Stepwise redesign of a nanobody against a DUF4325 domain-containing protein

The target was a DUF4325 domain-containing protein from Pseudomonadota, a member of a family named for its unknown function; the stretch modelled may be one domain of a longer chain. The binder was a nanobody of 112 residues. Both chains were numbered sequentially from their first residue, so the nanobody positions do not follow an antibody numbering scheme.

Target sequence: MKPMMKTCNISIARDFSTVPAGRYATDGDVSGEVFRECLLRPVLLKGLQVTIDLDDTEGYGSSFLEEAFGGLVREGFTANQLKTMITFISHEDPSLIEEILTYIDDAQRNQH
Starting nanobody: EVQLVESGGGLVQAGGSLRLSCVASGITVRGDLLAWYRQPPGNERDWVATIFRSRIFYADSVKGRFTVSRDNAKNTLYLQMNSLEPEDTATYYCWDYFSKIWGQGTLVTVSS

Co-folded model of the target and the binder:
């Protein structure tokens, strides 16, 4: 049995795809919507702290990142919840972290 | 109308096995994003596993013990549960992401 306050580590490259691409599930099975719904949101709904490692992929399109993370806000998380629950690792391209946080903030702003 | 009907629950001794079924209508299990959740007595629903096309994802607590599969001809999703522990006691639900429909659940009780 896992501890109730367990930290979850997700490597997109190892646990999802080295070539994440597309926005919606209808775009393909390595899209932002699929990542969000199959791996990310289930862990967050359980209240786990999540570390997301962005390294070792072939890169990220804006549609993927916006749907995966901005989409969490549209699904009912607040930007503050996400910033509290999620830690990012992106040694190869630290600017991805700023990009993702921008998508989260923009999605929150559009909820008003 | 989308309907999901779970079956296969029951009482089993620790270390035992059960296979749950989720029969779908109004959708096809082949192309949909489907998940198993469970609700232990007195607790919130807890994610177990998700399947989309060829991608299958498991919660850490069930990896190696539970297996998801489907039979497209019978339009049925399966959860094979092995090495059951008392902590696996819960009502198990099938869930469809696109329609947002839950099944009615099937109770699994694992006795020590």
């Amino acid at each position: 049995m896992k501890p109730m306050m367990k930290t979850c580590n997700i490597s997109i490259a190892r646990d999802f795809s080295t070539v994440p691409a597309g926005r919606y599930a209808t775009d393909g099975d390595v899209s932002g919507e699929v990542f969000r719904e199959c791996l990310l949101r289930p862990v967050l709904l359980k209240g786990l702290q999540v570390t997301i490692d962005l390294d070792d992929t072939e890169g990220y399109g804006s549609s993927f990142l916006e749907e995966a993370f901005g989409g969490l806000v549209r699904e009912g998380f607040t930007a503050n919840q996400l910033k509290t629950m999620i830690t990012f690792i992106s040694h190869e391209d630290p600017s991805l972290i700023e990009e993702i946080l921008t998508y989260i903030d923009d999605a929150q702003r559009n909820q008003h | 109308e989308v309907q999901l009907v779970e079956s296969g629950g029951g009482l089993v001794q620790a270390g035992g096995s059960l296979r749950l079924s989720c029969v779908a209508s109004g959708i096809t299990v082949r192309g949909d994003l489907l998940a198993w959740y469970r609700q232990p007595p007195g607790n919130e629903r807890d994610w177990v596993a998700t399947i989309f096309r060829s991608r299958i994802f498991y919660a850490d607590s069930v990896k190696g013990r539970f297996t998801v599969s489907r039979d497209n001809a019978k339009n049925t999703l399966y959860l094979q549960m092995n090495s059951l522990e008392p902590e696996d006691t819960a009502t198990y639900y099938c869930w469809d992401y696109f329609s947002k429909i839950w099944g009615q659940g099937t109770l699994v009780t694992v006795s020590s």

The structures and the outcomes alike were computed, and no experiment stood behind any statement about binding.

The site lay mainly on a target helix running from E33 to K46, with the loop G28 to V30 beside it and D15, F16 and E75 at its edges. It mixed greasy residues (F16, V34, C38, L39, P42) with acids (D29, E33, E37) and bases (R36, R41, K46). In the starting model, the nanobody's L33 in CDR1 and T50 in CDR2 both met C38. F52, R55 and F57, also in CDR2, covered the loop and the region around F16. Y97 and F98 in CDR3 reached E33, R36, E37 and A25. From the framework, D46 paired with the target's K46 and W47 lay against P42. Each candidate below was compared with the working design, meaning the best found up to that point.

1. The first candidate carried R53K/F57L, both in CDR2. R53 made only slight contact with the target's A25, G28 and D29, whereas F57 sat against F16, C38 and L39. The comment attached to R53K/F57L was that it seemed to hurt binding, by a large predicted margin, and the working design stood. The model gave no reliable placement for either new side chain. Leucine lacks the aromatic ring of phenylalanine, which may have mattered, but the pair could not be separated.

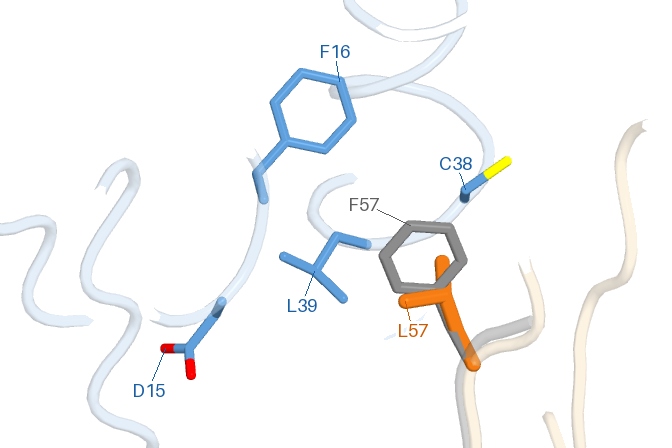
The change F57L, with the variant laid onto the earlier design's pose, beside target residues D15, F16, C38 and L39; the old side chain is gray, the new one orange and the target blue. Only one of the repeated predictions is pictured each time, with dashes for its possible hydrogen bonds; the discussion ignores those that don't recur across predictions.

2. The next candidate changed CDR3 through Y97F. Y97 hydrogen-bonded to the target's E33 and R36 and lay against E33 and E37. The flag on Y97F was a predicted loss of affinity, so the change was not kept. No trustworthy pose was available for F97. Phenylalanine has no hydroxyl group, so a likely cause was the loss of hydrogen bonding at a charged part of the helix.

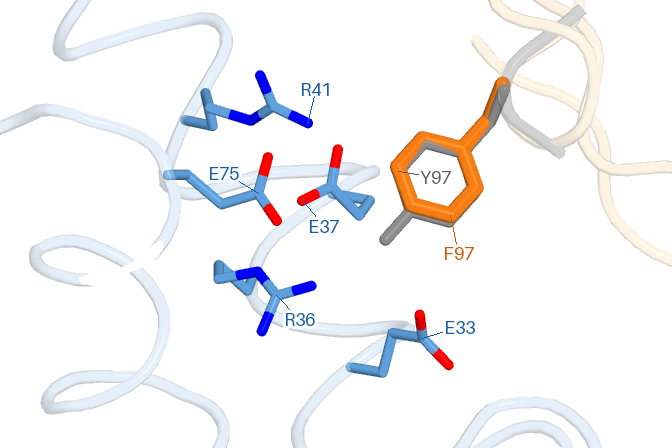
The change Y97F, with target residues E33, R36, E37, R41 and E75.

3. T50L altered a CDR2 residue that rested on the target's C38. With T50L, the binder was predicted to hold the target far less firmly, and T50 was retained. Where L50 would sit could not be stated with confidence. Leucine is bulkier than threonine and lacks its hydroxyl, so either size or polarity may have counted against it.

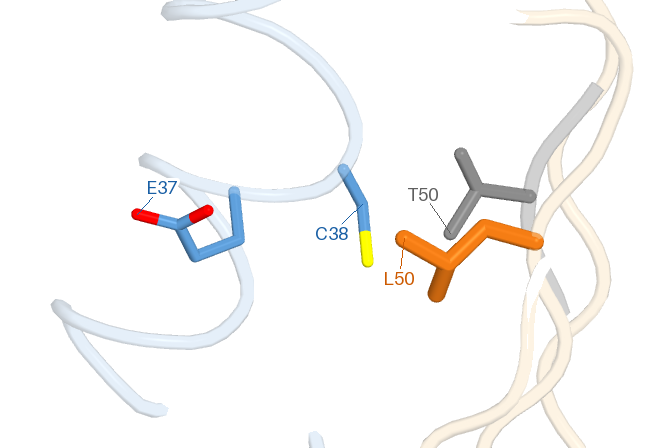
The change T50L, with target residues E37 and C38.

4. F57M returned to the CDR2 phenylalanine that covered F16, C38 and L39 on the target, this time as a single change. The short version for F57M was much worse binding, as predicted, and F57 remained. The new side chain had no dependable position in the model. Methionine is greasy but not aromatic, which suggested that the flat ring of F57 was useful against this patch.

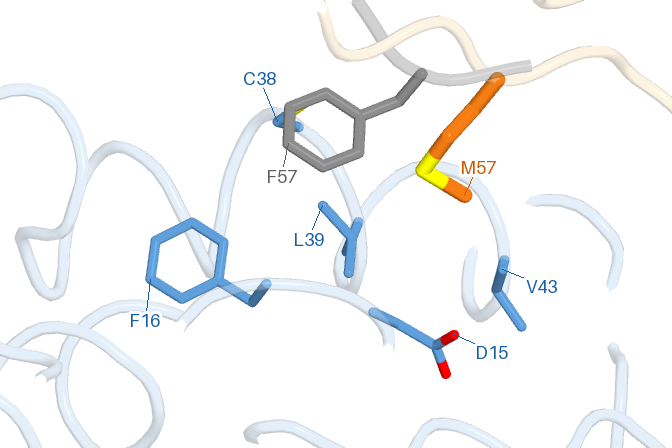
The change F57M, with target residues D15, F16, C38, L39 and V43.

5. The candidate R53V/R55T removed two CDR2 arginines together. R53 grazed A25, G28 and D29, while the side chain of R55 hydrogen-bonded to the backbone of F16 and D29 and also lay against D29. The comment attached to R53V/R55T was a large predicted harm to binding, and neither change was carried forward. Neither replacement was placed with confidence. Two positive charges were lost near the acidic D29, a plausible cause, although the shares of the two changes remained unknown.

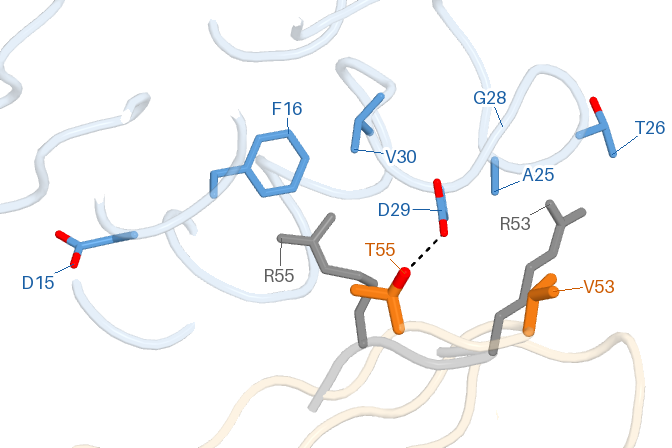
The changes R55T and R53V, with target residues D15, F16, A25, T26, G28, D29 and V30.

6. F52I concerned the CDR2 phenylalanine that touched the target's A25, D29 and V34. The flag on F52I was a large predicted loss of affinity, and the working design was left as it was. The contacts of I52 could not be read from the model. Isoleucine is hydrophobic but has no aromatic ring, so the loss of that flat surface was a reasonable suspect.

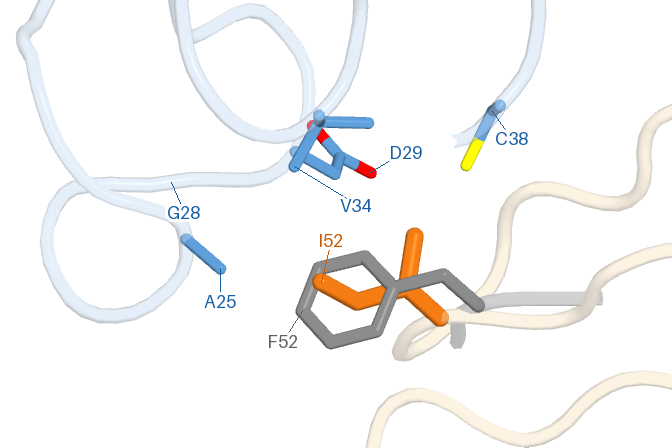
The change F52I, with target residues A25, G28, D29, V34 and C38.

7. F98W exchanged one aromatic CDR3 residue for a larger one. F98 had rested on the target's A25. With F98W, the binder was predicted to hold the target far more firmly, and W98 entered the working design. The new side chain still met A25. Tryptophan offers more aromatic surface than phenylalanine, which may explain the gain, although the listed contact was unchanged.

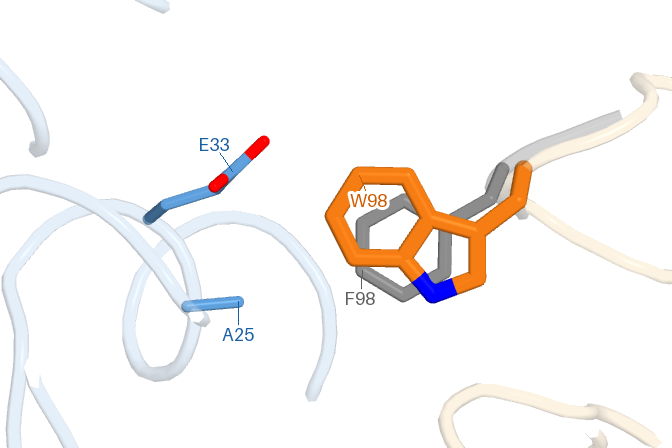
The change F98W, with target residues A25 and E33.

8. Y97N was then tried beside W98. Y97 still hydrogen-bonded to E33 and R36 and lay against E33 and E37. The short version for Y97N was worse binding, by prediction, and Y97 was kept. N97 hydrogen-bonded instead to the target's E37 and R41 and touched E37, while the binder's K100 came close to R41, which has the same charge. Asparagine is polar but small and not aromatic, so its new hydrogen bonds probably did not make up for the lost ring.

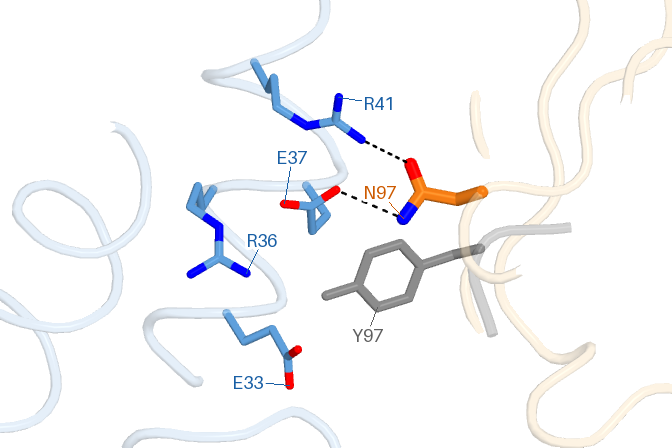
The change Y97N, with target residues E33, R36, E37 and R41.

9. F52Y kept a ring at position 52 and added a hydroxyl group. F52 continued to cover A25, D29 and V34. The comment attached to F52Y was that it seemed to hurt binding greatly, again as a prediction, and it was set aside. Y52 had no reliable placement. The added polar group may have been unwelcome where the phenylalanine had been in contact with A25 and V34.

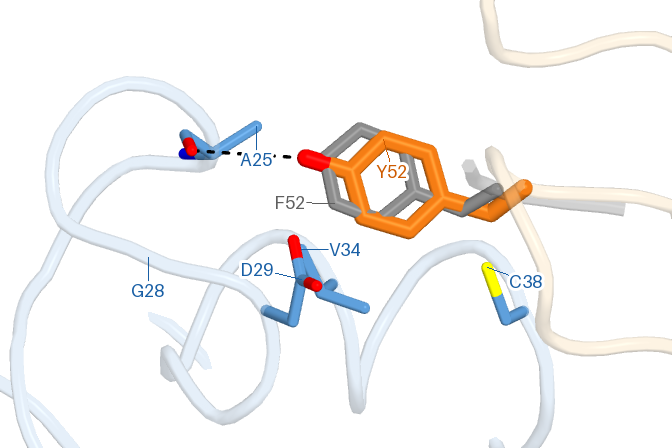
The change F52Y, with target residues A25, G28, D29, V34 and C38.

10. Y97F was repeated, now with W98 as its neighbor. The tyrosine made the same contacts as before, with hydrogen bonds to E33 and R36. The flag on Y97F was a large predicted loss of affinity, and the tyrosine stayed. F97 was again not placed with confidence. The missing hydroxyl remained the simplest explanation, and the larger aromatic at position 98 had not made it dispensable.

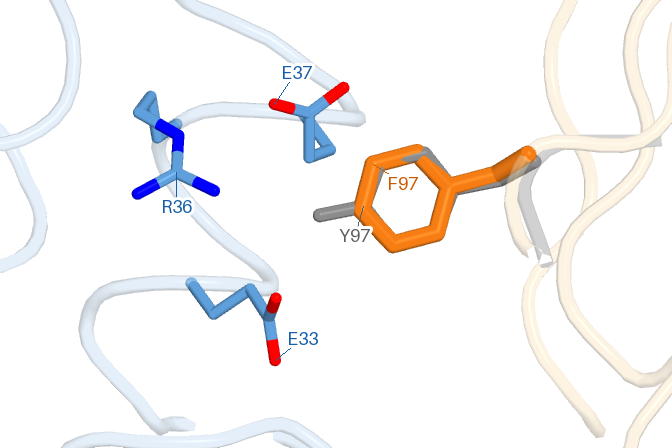
The change Y97F in the design carrying W98, with target residues E33, R36 and E37.

11. F52L put another aliphatic side chain in place of the phenylalanine facing A25, D29 and V34. With F52L, the binder was predicted to hold the target much less firmly, and F52 was retained. No new contacts could be assigned. Leucine, like isoleucine, is greasy without being aromatic, so the result was consistent with a need for the ring.

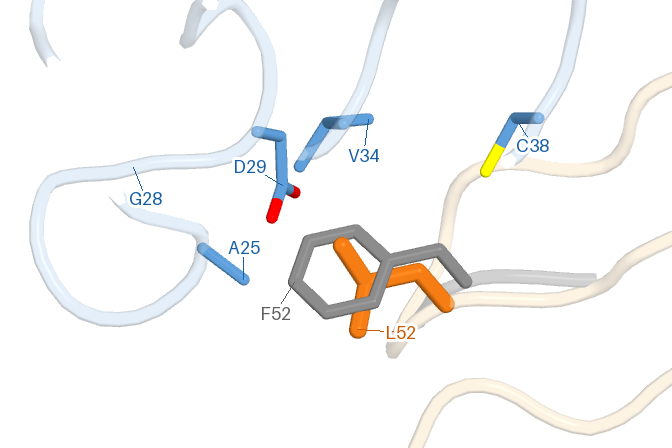
The change F52L, with target residues A25, G28, D29, V34 and C38.

12. R30S/L33I changed two CDR1 residues at once. R30 had no steady contact with the target, and L33 rested on C38. The short version for R30S/L33I was better binding, as predicted, and both changes joined the working design. S30 still had no steady contact, and I33 still met C38. The contacts therefore did not explain the gain, and it could not be assigned to either change.

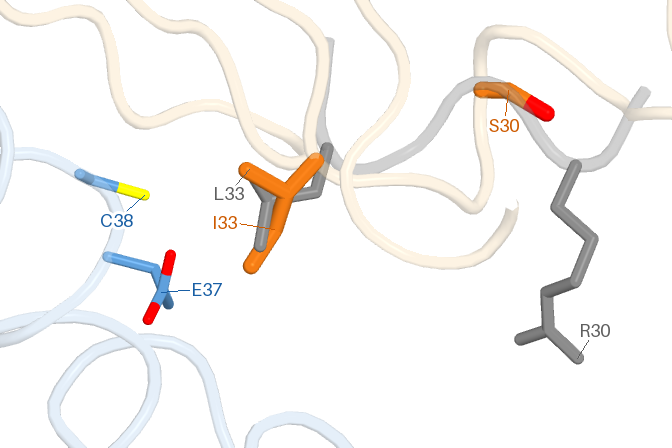
The changes L33I and R30S, with target residues E37 and C38.

13. F52Y/R55Y combined the earlier tyrosine at position 52 with a second one at 55. F52 covered A25, D29 and V34; R55 hydrogen-bonded to the backbone of F16 and D29 and lay against both residues. The comment attached to F52Y/R55Y was a severe predicted harm to binding, and the working design was unchanged. Neither tyrosine had a dependable pose. Tyrosine lacks arginine's positive charge, which may have mattered near D29, but F52Y had already fared badly alone, so the effect of R55Y stayed unclear.

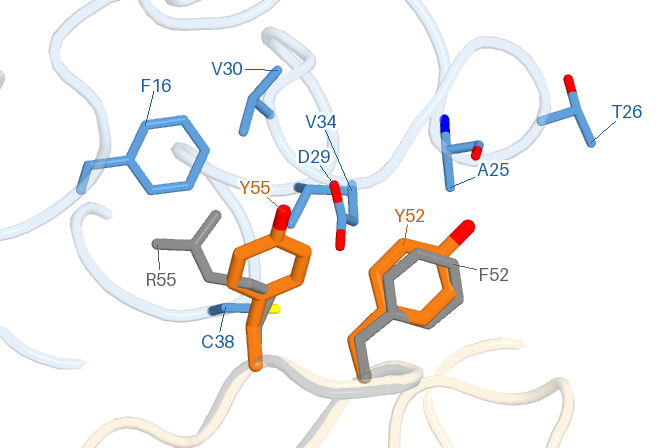
The changes R55Y and F52Y, with the variant laid onto the earlier design's pose, beside target residues F16, A25, T26, D29, V30, V34 and C38.

14. A59F introduced a large aromatic side chain near the end of CDR2, where A59 made only marginal contact with the target's K46. The flag on A59F was a predicted gain in affinity, and F59 was carried forward. F59 lay against K46 and L48, while R55 lost its contact with the side of F16. Phenylalanine has far more hydrophobic surface than alanine, and this extra coverage probably outweighed the small loss.

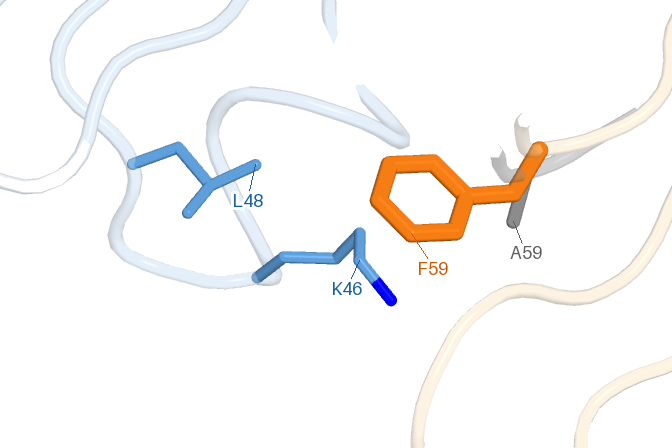
The change A59F, with target residues K46 and L48.

15. F59A/Y97F restored the alanine at 59 and removed the hydroxyl at 97. F59 had covered K46 and L48, and Y97 had hydrogen-bonded to E33 and R36 while touching E33 and E37. With F59A/Y97F, the binder was predicted to hold the target far less firmly, and both aromatic residues were kept. Neither new side chain was placed reliably. Less surface and a lost hydroxyl may both have contributed, but this candidate did not divide the blame.

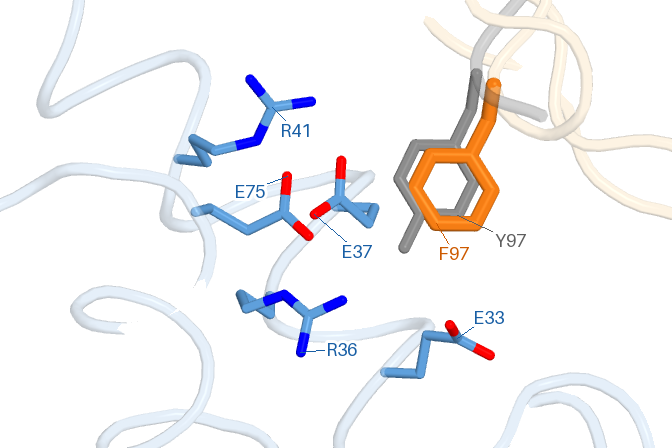
The change Y97F from this pair, with target residues E33, R36, E37, R41 and E75.

16. F59Y tested a hydroxyl group on the ring that lay against K46 and L48. The short version for F59Y was no predicted change in binding, and F59 remained in the working design. Y59 touched the same two residues. Both side chains are large and aromatic, which probably accounted for the similar result.

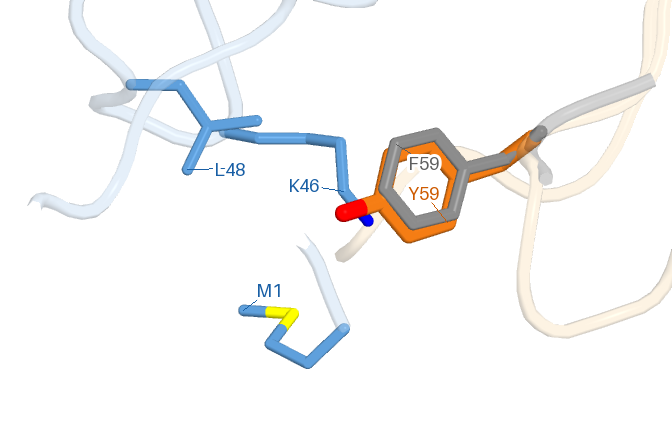
The change F59Y, with target residues M1, K46 and L48.

17. R53E reversed the charge of a CDR2 residue that had only light contact with A25, T26, G28 and D29. The comment attached to R53E was that it seemed not to matter for binding, as far as the prediction went, and R53 was kept. E53 came near D29, another acid. Such like charges should repel, yet no clear cost appeared, perhaps because position 53 contributed little to begin with.

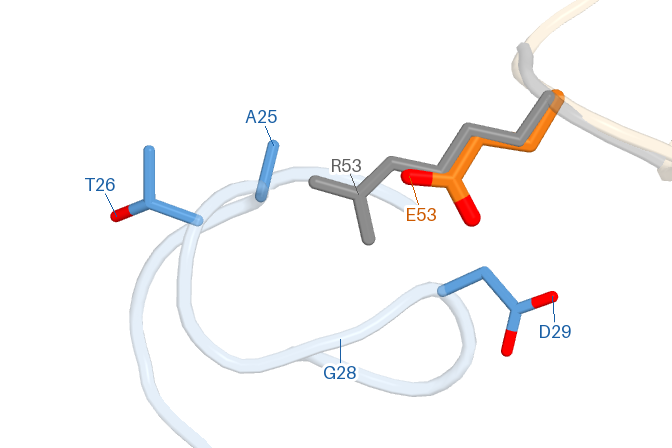
The change R53E, with target residues A25, T26, G28 and D29.

18. R55H replaced the arginine whose side chain hydrogen-bonded to the backbone of F16 and D29 and lay against D29. The flag on R55H was a predicted loss of affinity, and R55 was retained. H55 still touched D29 but made neither hydrogen bond, although R53 now formed a salt bridge with D29. Histidine is smaller and less reliably charged than arginine, and the new salt bridge apparently did not compensate.

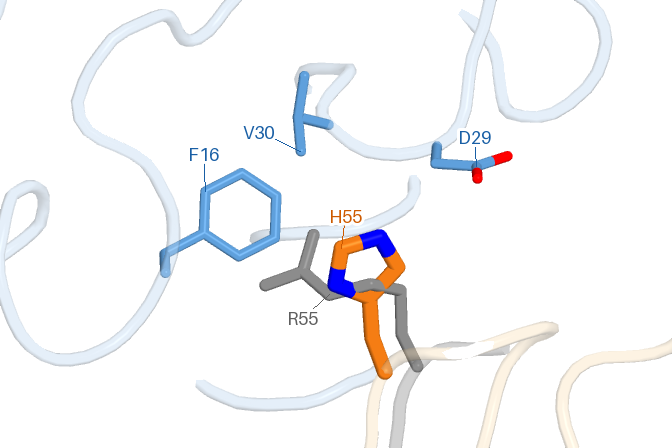
The change R55H, with target residues F16, D29 and V30.

The best design overall was the one reached with A59F. It carried R30S, L33I, A59F and F98W, and was predicted to bind far better than the starting nanobody.

Final nanobody: EVQLVESGGGLVQAGGSLRLSCVASGITVSGDILAWYRQPPGNERDWVATIFRSRIFYFDSVKGRFTVSRDNAKNTLYLQMNSLEPEDTATYYCWDYWSKIWGQGTLVTVSS

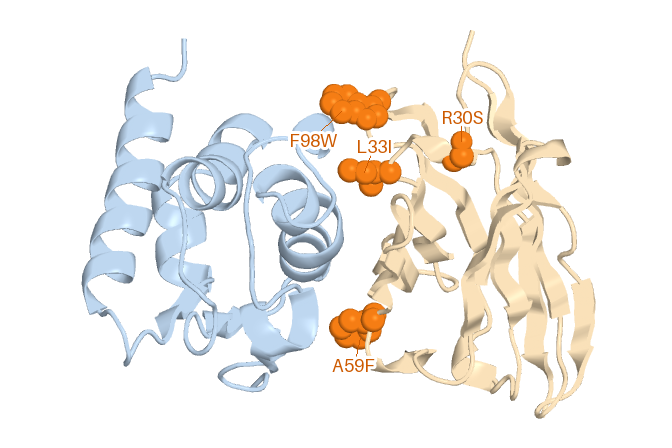
The whole final complex, with the target pale blue, the binder pale orange and the side chains that differ from the start shown as orange spheres.

Taken together, the predictions favored a binder that met this target with aromatic side chains at fixed places and polar groups between them. Positions 52 and 57 favored phenylalanine: leucine, isoleucine and tyrosine all failed at 52, and methionine failed at 57, where leucine was tried only in a pair. Position 98 favored the larger tryptophan. Position 59 favored a large aromatic over alanine, with phenylalanine and tyrosine about equal beside K46 and L48.

Position 97 called for both a ring and a hydroxyl group, since neither phenylalanine nor asparagine served near E33, R36 and E37. Position 55 favored arginine, which reached the backbone of F16 and D29; histidine was worse, while threonine and tyrosine were tried only in pairs. At position 50, threonine was preferred to leucine against C38. Isoleucine at 33 was kept, but its benefit was never separated from that of S30.

Position 53 appeared tolerant, since even glutamate made little difference. D46, W47 and K100 also contacted the target in the final model, through K46, the P42 region and E75 respectively, but were never varied, so their importance was only inferred. The changes to avoid were those that stripped the ring from 52 or 57, the hydroxyl from 97 or the arginine from 55.